# Fitting a helical minibinder to a DUF6795 protein

How do you cover an oily patch that is surrounded by charges? The target, a DUF6795 domain-containing protein from Endozoicomonadaceae, poses this problem on a surface of strands and loops, where leucines, isoleucines and a tyrosine lie among lysines, arginines and acidic residues. A binder has to bury the nonpolar groups without stranding the charged ones.

Target sequence: MTKALALKFYILSISLFFSLQGNAMSILDAGKACVASELKVTITQNGAPIKDAKITRKVVWENVGDKDDATTTSATGEFSLPALYMRSVTRSVLPLEFVAKTLVQVEVDGEQHRLFYAIKRSEEENNEFGGEPGILTCELNNEEELKEFGATLIKTRCTWNK

Starting binder, 92 residues: DIIRKIIRKIIYRRLIRRLLVIAQDLLRIAYRLVKEKDGEKTKEIKKQLDEIYDEMMQDVDDDDNDDDDEERIQRLLPLIPILLPIIYKLAT

Backbone model:
Amino acid sequence: MTKALALKFYILSISLFFSLQGNAMSILDAGKACVASELKVTITQNGAPIKDAKITRKVVWENVGDKDDATTTSATGEFSLPALYMRSVTRSVLPLEFVAKTLVQVEVDGEQHRLFYAIKRSEEENNEFGGEPGILTCELNNEEELKEFGATLIKTRCTWNK
Amino acid sequence: DIIRKIIRKIIYRRLIRRLLVIAQDLLRIAYRLVKEKDGEKTKEIKKQLDEIYDEMMQDVDDDDNDDDDEERIQRLLPLIPILLPIIYKLAT
């Protein structure tokens, strides 16, 4: 076999391997999980909207990794955060318990105020809210307390809007 | 030796997940029981449950947390023997 023909077989073999990547979108989605669900929130302090305030969300997928995002509140004290996804190849191959922890905070006058903690036990969207959309109203002067949201226990200053 | 370290890491990480799952389930049971009662002792118990939740979430809140798996187990493992007597006391 000539060197030119052998090189062509090698390139063809590599190209065929990468052509299987047509289903690679499914392979790249392997181990993909919703680690934190979509949120739509209105924040007040003494009933007044908290405008232009920095919102941070920190997510820890237990023993897999961290992911953070941020936004700002609107003139009406509203913010939205999209569903967050992370990948773990080990998760796809080894059946381990799903645990993803989330903290959402607002910065007001240089101080961080926690809005809620959540421990998500399923990669399914809205599982940490018992299957309901994450539509919340948060008053900063409310004390944090443990609340049941569906089958989960969340520590929050917020109330779930229906 | 490398294999031993990998196996230990898998065991510790699985244990951490199991501890978090168990502690969360016990905490939910305790919270449901305390909601059925009133009184000054119930207020103190709610504070304990709140602190236990914070301990479970400590690594999310603390950006400087560099605890290894063994240190995390040492913080999480005691939560279960703390929660079990609370549940027993509330259920009786």
């Amino acid at each position: 076999m000539t060197k030119a023909l052998a090189l062509k077989f090698y390139i063809l073999s590599i190209s065929l391997f990468f052509s299987l990547q047509g289903n690679a979108m499914s392979i790249l989605d392997a181990g993909k999980a919703c680690v934190a669900s979509e949120l739509k929130v209105t924040i007040t302090q003494n009933g007044a909207p908290i405008k232009d305030a920095k919102i941070t969300r920190k997510v820890v997928w237990e023993n897999v990794g961290d992911k953070d995002d941020a936004t700002t509140t609107s003139a009406t004290g509203e913010f939205s955060l999209p569903a967050l996804y992370m990948r773990s190849v080990t998760r796809s191959v080894l059946p381990l318990e799903f645990v993803a922890k989330t903290l959402v905070q607002v910065e007001v006058d240089g101080e961080q105020h926690r809005l809620f903690y959540a421990i998500k036990r399923s990669e399914e969207e809205n599982n940490e809210f018992g299957g309901e959309p994450g539509i919340l109203t948060c008053e900063l002067n409310n004390e944090e307390e443990l609340k049941e949201f569906g089958a989960t226990l969340i520590k929050t200053r917020c109330t779930w809007n229906k | 030796d490398i294999i031993r370290k990998i196996i230990r890491k898998i065991i510790y990480r699985r244990l951490i997940r199991r501890l978090l799952v168990i502690a969360q389930d016990l905490l939910r049971i305790a919270y449901r029981l305390v909601k059925e009662k009133d009184g000054e002792k119930t207020k103190e118990i709610k504070k304990q449950l709140d602190e236990i939740y914070d301990e479970m979430m400590q690594d999310v809140d603390d950006d400087d947390n560099d605890d290894d798996d063994e240190e995390r187990i040492q913080r999480l493992l005691p939560l279960i023997p703390i929660l079990l007597p609370i549940i027993y006391k509330l259920a009786t």

Every structure and binding effect described here is a computational prediction, not a measurement. Each mutant is built from the current lead and compared with it, beginning with the starting design.

## Y31L and Y53F

What happens when the binder gives up two tyrosines? The pair is predicted to be neutral, so the starting design stays. On helix 1, L31 still touches target L146 but loses tyrosine's hydrogen bond to its backbone and the packing against target E148 and L153. On helix 2, F53 keeps the ring's packing on target Y117, I119, L146, L153 and K155, without the backbone hydrogen bonds. A new salt bridge from binder R28 to target E148 may compensate.

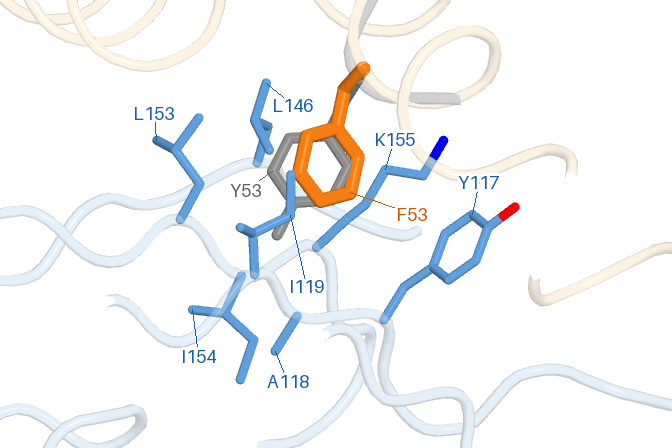
Y53F near target Y117, I119 and L153, with the old side chain gray, the new one orange and target residues blue. Dashes in these pictures mark polar contacts in a single prediction; some don't hold up in repeat predictions, and the text doesn't count them.

## R13K and D25Y

How does helix 1 take a lysine for an arginine and a tyrosine for an aspartate? Predicted binding hardly moves, and neither substitution is kept. K13 meets target N63 much as arginine does. Y25 gives up the salt bridge to target R121 and finds no lasting partner, suggesting that this bridge is dispensable.

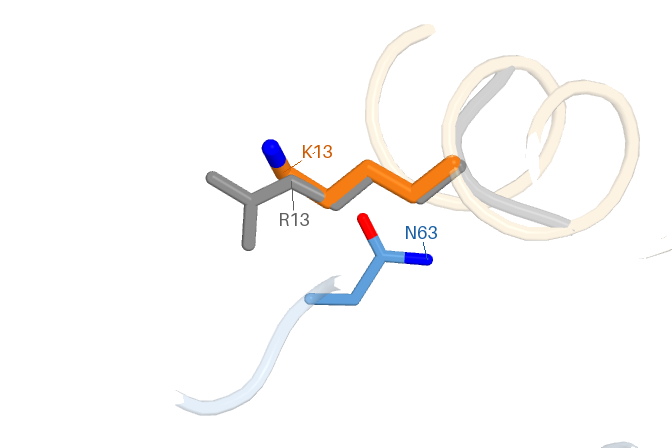
R13K beside target N63, with the old binder laid onto the new pose.

## Q24L and Y31L

What about two leucines on helix 1? Together they are predicted to boost binding, and this mutant becomes the current lead. Binder Q24 packs against target I119 and R121 and hydrogen-bonds to the latter. Leucine trades that bond for wider packing that takes in target T152 and L153, plausibly a good use of this partly nonpolar surface. L31 again touches only target L146.

Nearby, binder R28 gains a salt bridge to target E148 and a hydrogen bond to the backbone of target G150, while binder D25 and D61 lose their salt bridges. The benefit cannot be assigned to either leucine alone.

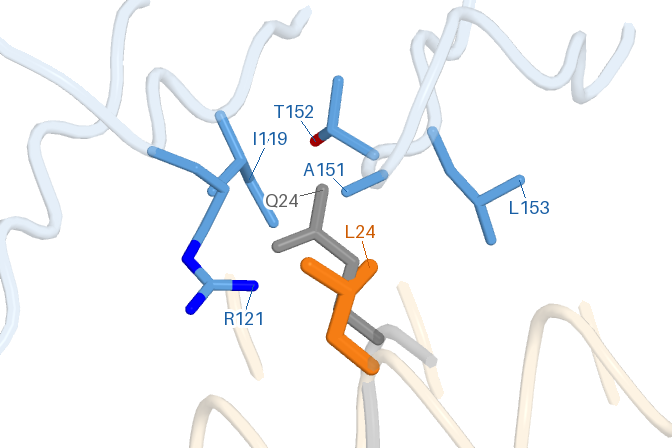
Q24L among target I119, R121, T152 and L153.

## R28F, R32F and Y53N

Can phenylalanines replace two arginines while a tyrosine shrinks to asparagine? The combination is predicted to be strongly deleterious, and no reliable bound structure emerges. In the lead, both binder arginines pair with target E148, which phenylalanine cannot do. Asparagine is also too small to cover the patch around target I119 and L153 as tyrosine does. Any of these losses could contribute.

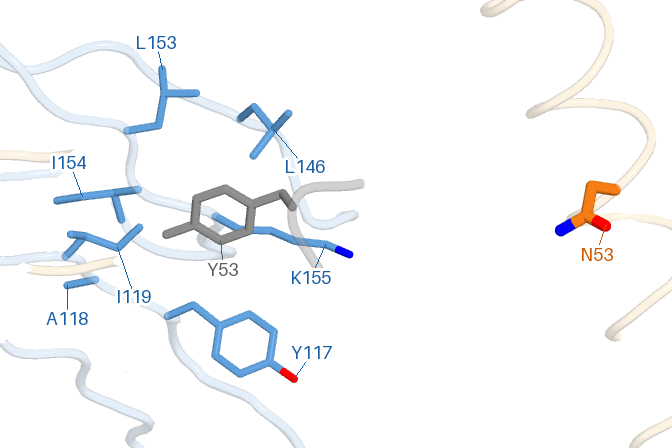
Y53N laid onto the lead's pose, near target Y117, I119 and L153.

## D54Q and D69N

What if two aspartates become neutral amides? This is predicted to destabilize the complex severely. Q54, on helix 2, loses the salt bridge to target K155, and the binder shifts position. D69, on helix 3, only grazes target N63 to begin with, and N69 has no steady contact. The lost bridge is the likelier cause, though the contacts do not fully explain so large an effect.

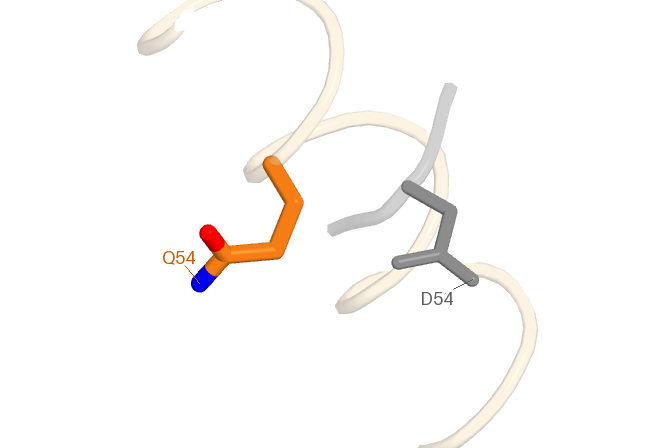
D54Q with the old binder laid onto the new pose and no target residue close enough to draw.

## L24Q and D50S

How does glutamine fare back at position 24, alongside a serine on helix 2? The prediction is neutral, and the lead stands. Q24 keeps most of leucine's packing and hydrogen-bonds to the backbone of target A151. S50 hydrogen-bonds to target K155, where aspartate simply packs. Leucine therefore seems not to be essential at 24, at least with serine at 50.

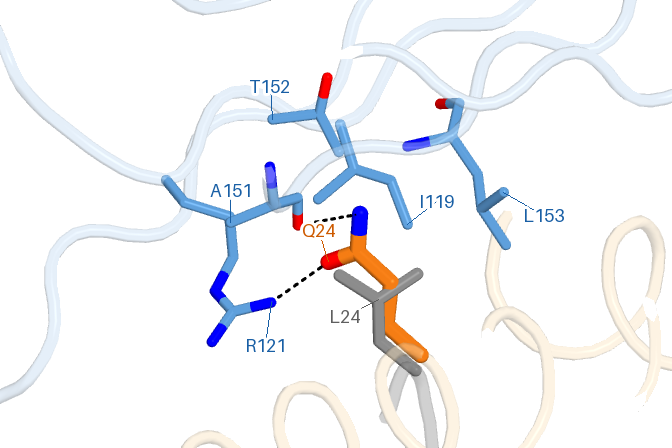
L24Q beside target I119, R121, A151 and L153.

## Y53I, V60M and R72K

Does the binder accept isoleucine, methionine and lysine at these sites? They are predicted to diminish binding sharply, leaving no trustworthy pose. Isoleucine lacks the broad ring of binder Y53. Methionine may be too long for the spot where the binder's V60 meets target K58, V60, T102 and L103. Lysine keeps the charge with which binder R72 pairs with target E62, making it the mildest change chemically, but none is tested alone.

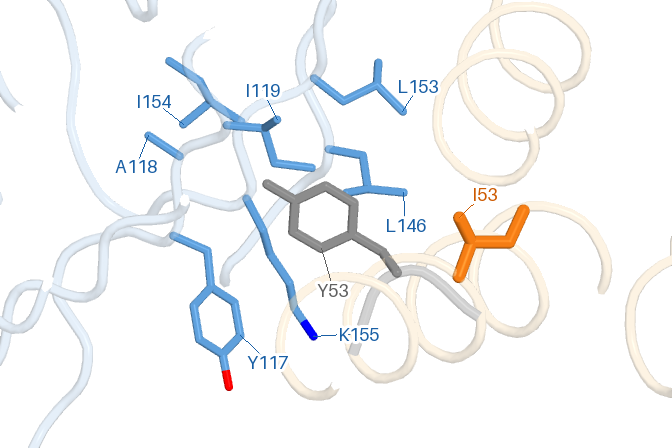
Y53I laid onto the lead's pose, facing target Y117, I119 and L153.

## D25P, L49R and R72M

What follows from proline in helix 1, arginine in helix 2 and methionine in helix 3? The set is predicted to be highly deleterious, with no dependable placement on the target. Binder D25 and L49 only brush target R121 and L146, respectively, so the damage may lie in the fold: proline disrupts helical hydrogen bonding, and arginine puts a charge in a nonpolar residue's place. M72 also cannot form the salt bridge to target E62.

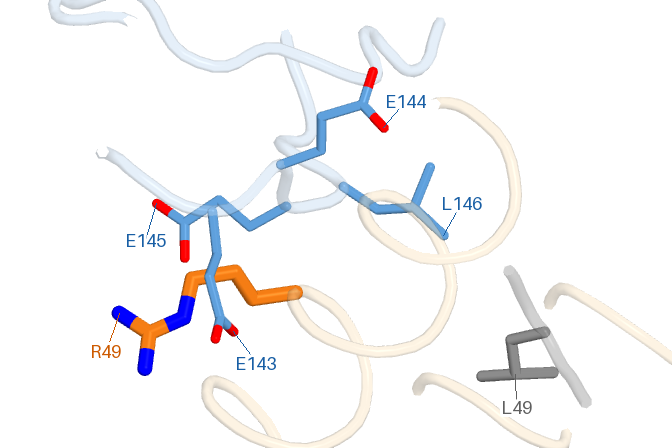
L49R laid onto the lead's pose, near target E143, E144, E145 and L146.

## N65D and R72H

What do an extra loop aspartate and a histidine on helix 3 do? No real change in binding is predicted, so both are set aside. Binder D65 comes near the like charge of target D66. H72 gives up the salt bridge to target E62 but also relieves arginine's close approach to positive target K101. These effects may offset each other, and binder L20 adds packing on target V99 and K101.

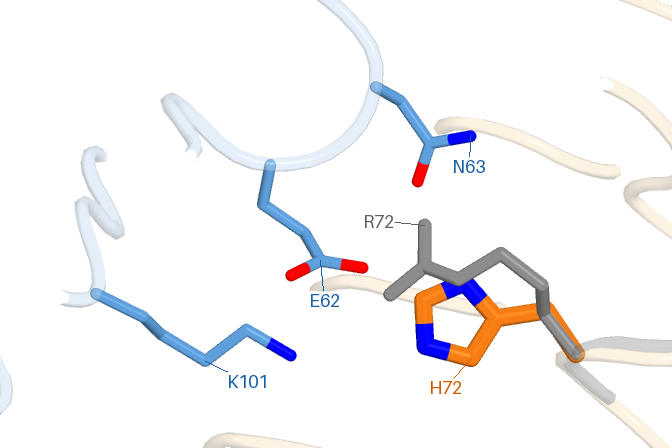
R72H near target E62 and K101, with the old binder laid onto the new pose.

## R17K and R32A

Can lysine and alanine stand in for two helix 1 arginines? This mutant is predicted to be neutral and does not replace the lead. Where R17 hydrogen-bonds to the backbone of target E62, K17 uses that of target E97. A32 loses the salt bridge to target E148, perhaps at little cost because binder R28 still pairs with that glutamate.

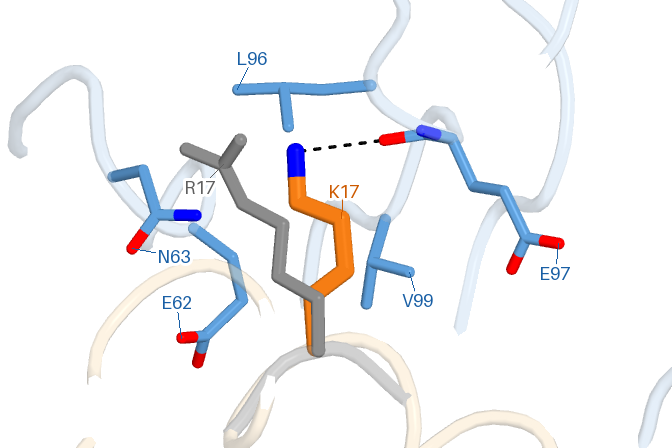
R17K near target E62, E97 and V99, with the old binder laid onto the new pose.

## R13T, D54V and V60I

How do three beta-branched substitutions fare? They are predicted to destabilize the complex greatly, and the binder adopts a different pose. T13 loses arginine's hydrogen bonds to target N63, and I60 has no steady contact. V54 packs on target Y117, L153 and K155 but cannot pair with the lysine's charge. As with D54Q, losing that bridge accompanies a large setback, though other substitutions again come with it.

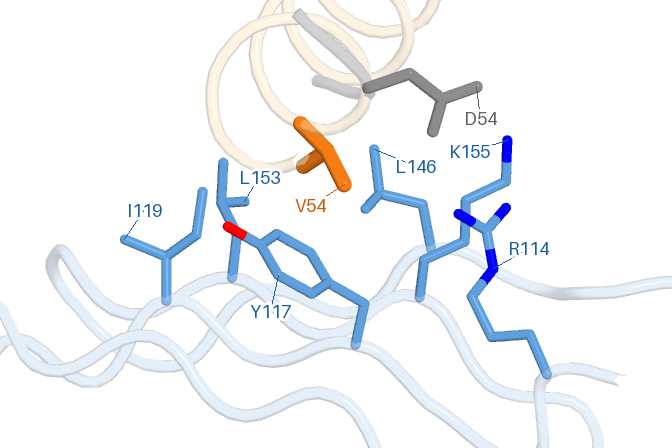
D54V near target Y117, L153 and K155.

## L31A, R32Y and D59A

What do two alanines and a tyrosine bring? Binding is predicted to diminish. A31 touches target L153 instead of L146, and Y32 exchanges its salt bridge to target E148 for a backbone hydrogen bond. On helix 2, A59 loses the salt bridge to target K101. Binder L24 also lets go of target T152 and L153, so thinner packing and lost charge pairing may share the cost.

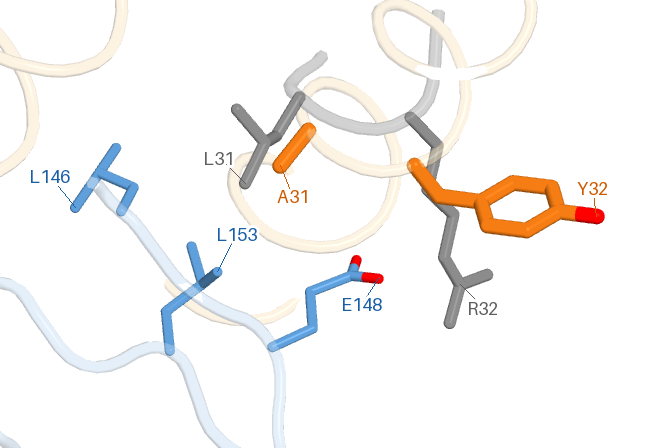
L31A and R32Y beside target L146, E148 and L153.

## V21F, D50K and D63K

What if a valine grows into phenylalanine and two aspartates reverse charge? The trio is predicted to be beneficial and becomes the current lead. On helix 1, F21 keeps valine's contacts with target E97 and R121 and adds target V99. K50, on helix 2, still packs on target K155 but also reaches target L146 and hydrogen-bonds to the backbone of target E144. In the binder's loop, K63 swaps aspartate's salt bridge to target K58 for bridges to target D66 and D68. Each suits its surroundings, though their separate contributions are unknown.

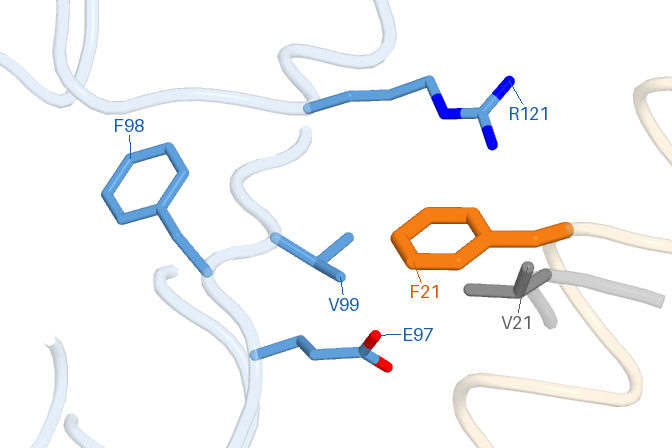
V21F against target E97, V99 and R121.

## K50A and Y53F

What comes of trimming a lysine and removing a tyrosine hydroxyl on helix 2? The pair is predicted to be deleterious and is dropped. A50 loses the hydrogen bond to target E144 and scarcely reaches target L146 and K155. F53 keeps most ring contacts but loses target I154 and the hydrogen bonds to the backbones of target Y117 and L153. Y53F appears earlier in a neutral mutant, which hints at K50A, although that background differs.

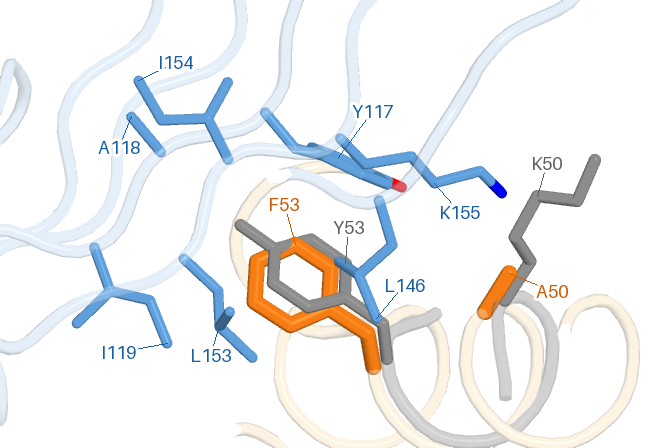
Y53F and K50A near target Y117, L146, L153 and K155.

## F21I, D61E and K63D

How does the lead respond to isoleucine, a longer acid and the original loop aspartate? These are predicted to destabilize the complex, so the lead stays. I21 touches the same target residues as phenylalanine, and E61 gains a salt bridge to target R114. Binder D63 returns to target K58, abandoning target D66 and D68. That exchange may be costly, as may the packing lost along helix 1, including binder R13 on target L96.

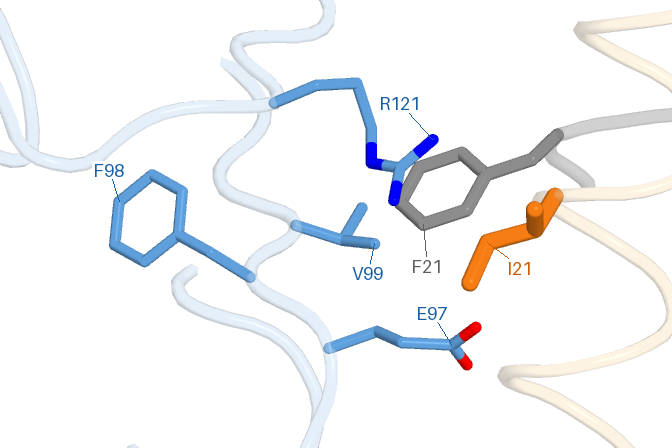
F21I beside target E97, V99 and R121.

## R17Q, K50A and Y53F

Does glutamine at 17 change the picture for K50A and Y53F? This mutant, too, is predicted to diminish binding relative to the lead. Q17 keeps its contacts with target L96 and E97 but loses arginine's hydrogen bonds to target E62 and N63. A50 and F53 shed the same contacts as before. Since that pair is already unfavorable, R17Q need not be responsible.

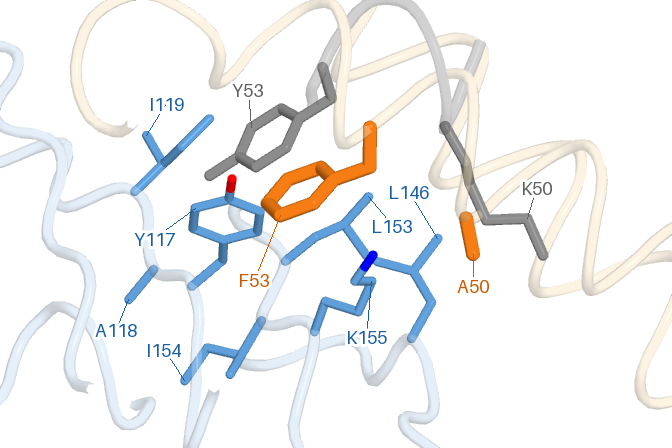
Y53F and K50A, in the mutant also carrying R17Q, near target Y117, L146, L153 and K155.

## What this target wants

The best design carries V21F, Q24L, Y31L, D50K and D63K. It is predicted to bind far better than the starting design, with a confidently modelled interface.

Final sequence: DIIRKIIRKIIYRRLIRRLLFIALDLLRIALRLVKEKDGEKTKEIKKQLKEIYDEMMQDVDDKDNDDDDEERIQRLLPLIPILLPIIYKLAT

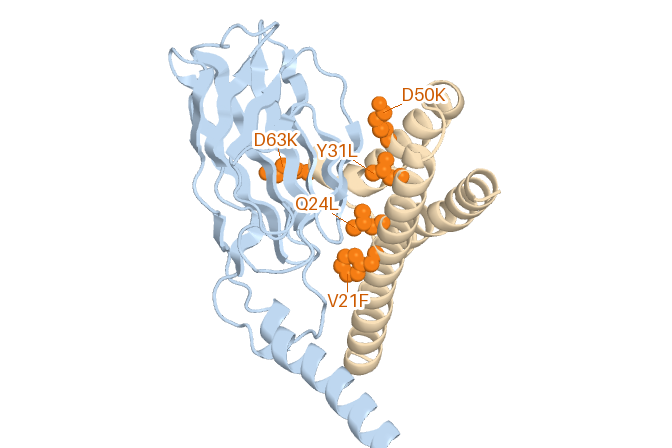
The final complex, with the target pale blue, the binder pale orange and side chains that differ from the start as orange spheres.

The predictions favor an aromatic ring at binder position 53, preferably tyrosine, over target Y117, I119 and L153. Binder L24, L27, L31, M57 and V60 extend the nonpolar contact, while F21 reaches target V99. Glutamine can also serve at 24.

Around that center, the favored design matches charges: binder R28 with target E148, D54 with target K155, D59 with target K101, and K63 with target D66 and D68. Long basic side chains at binder positions 17 and 50 reach the target's backbone. The salt bridges from binder 25, 32 and 72 look more expendable.

The predictions argue against losing the ring at 53, neutralizing 54, enlarging 60, replacing both arginines at 28 and 32 with aromatics, or putting proline in helix 1. Each warning comes from a mutant with several substitutions, so it marks a risk without isolating the cause.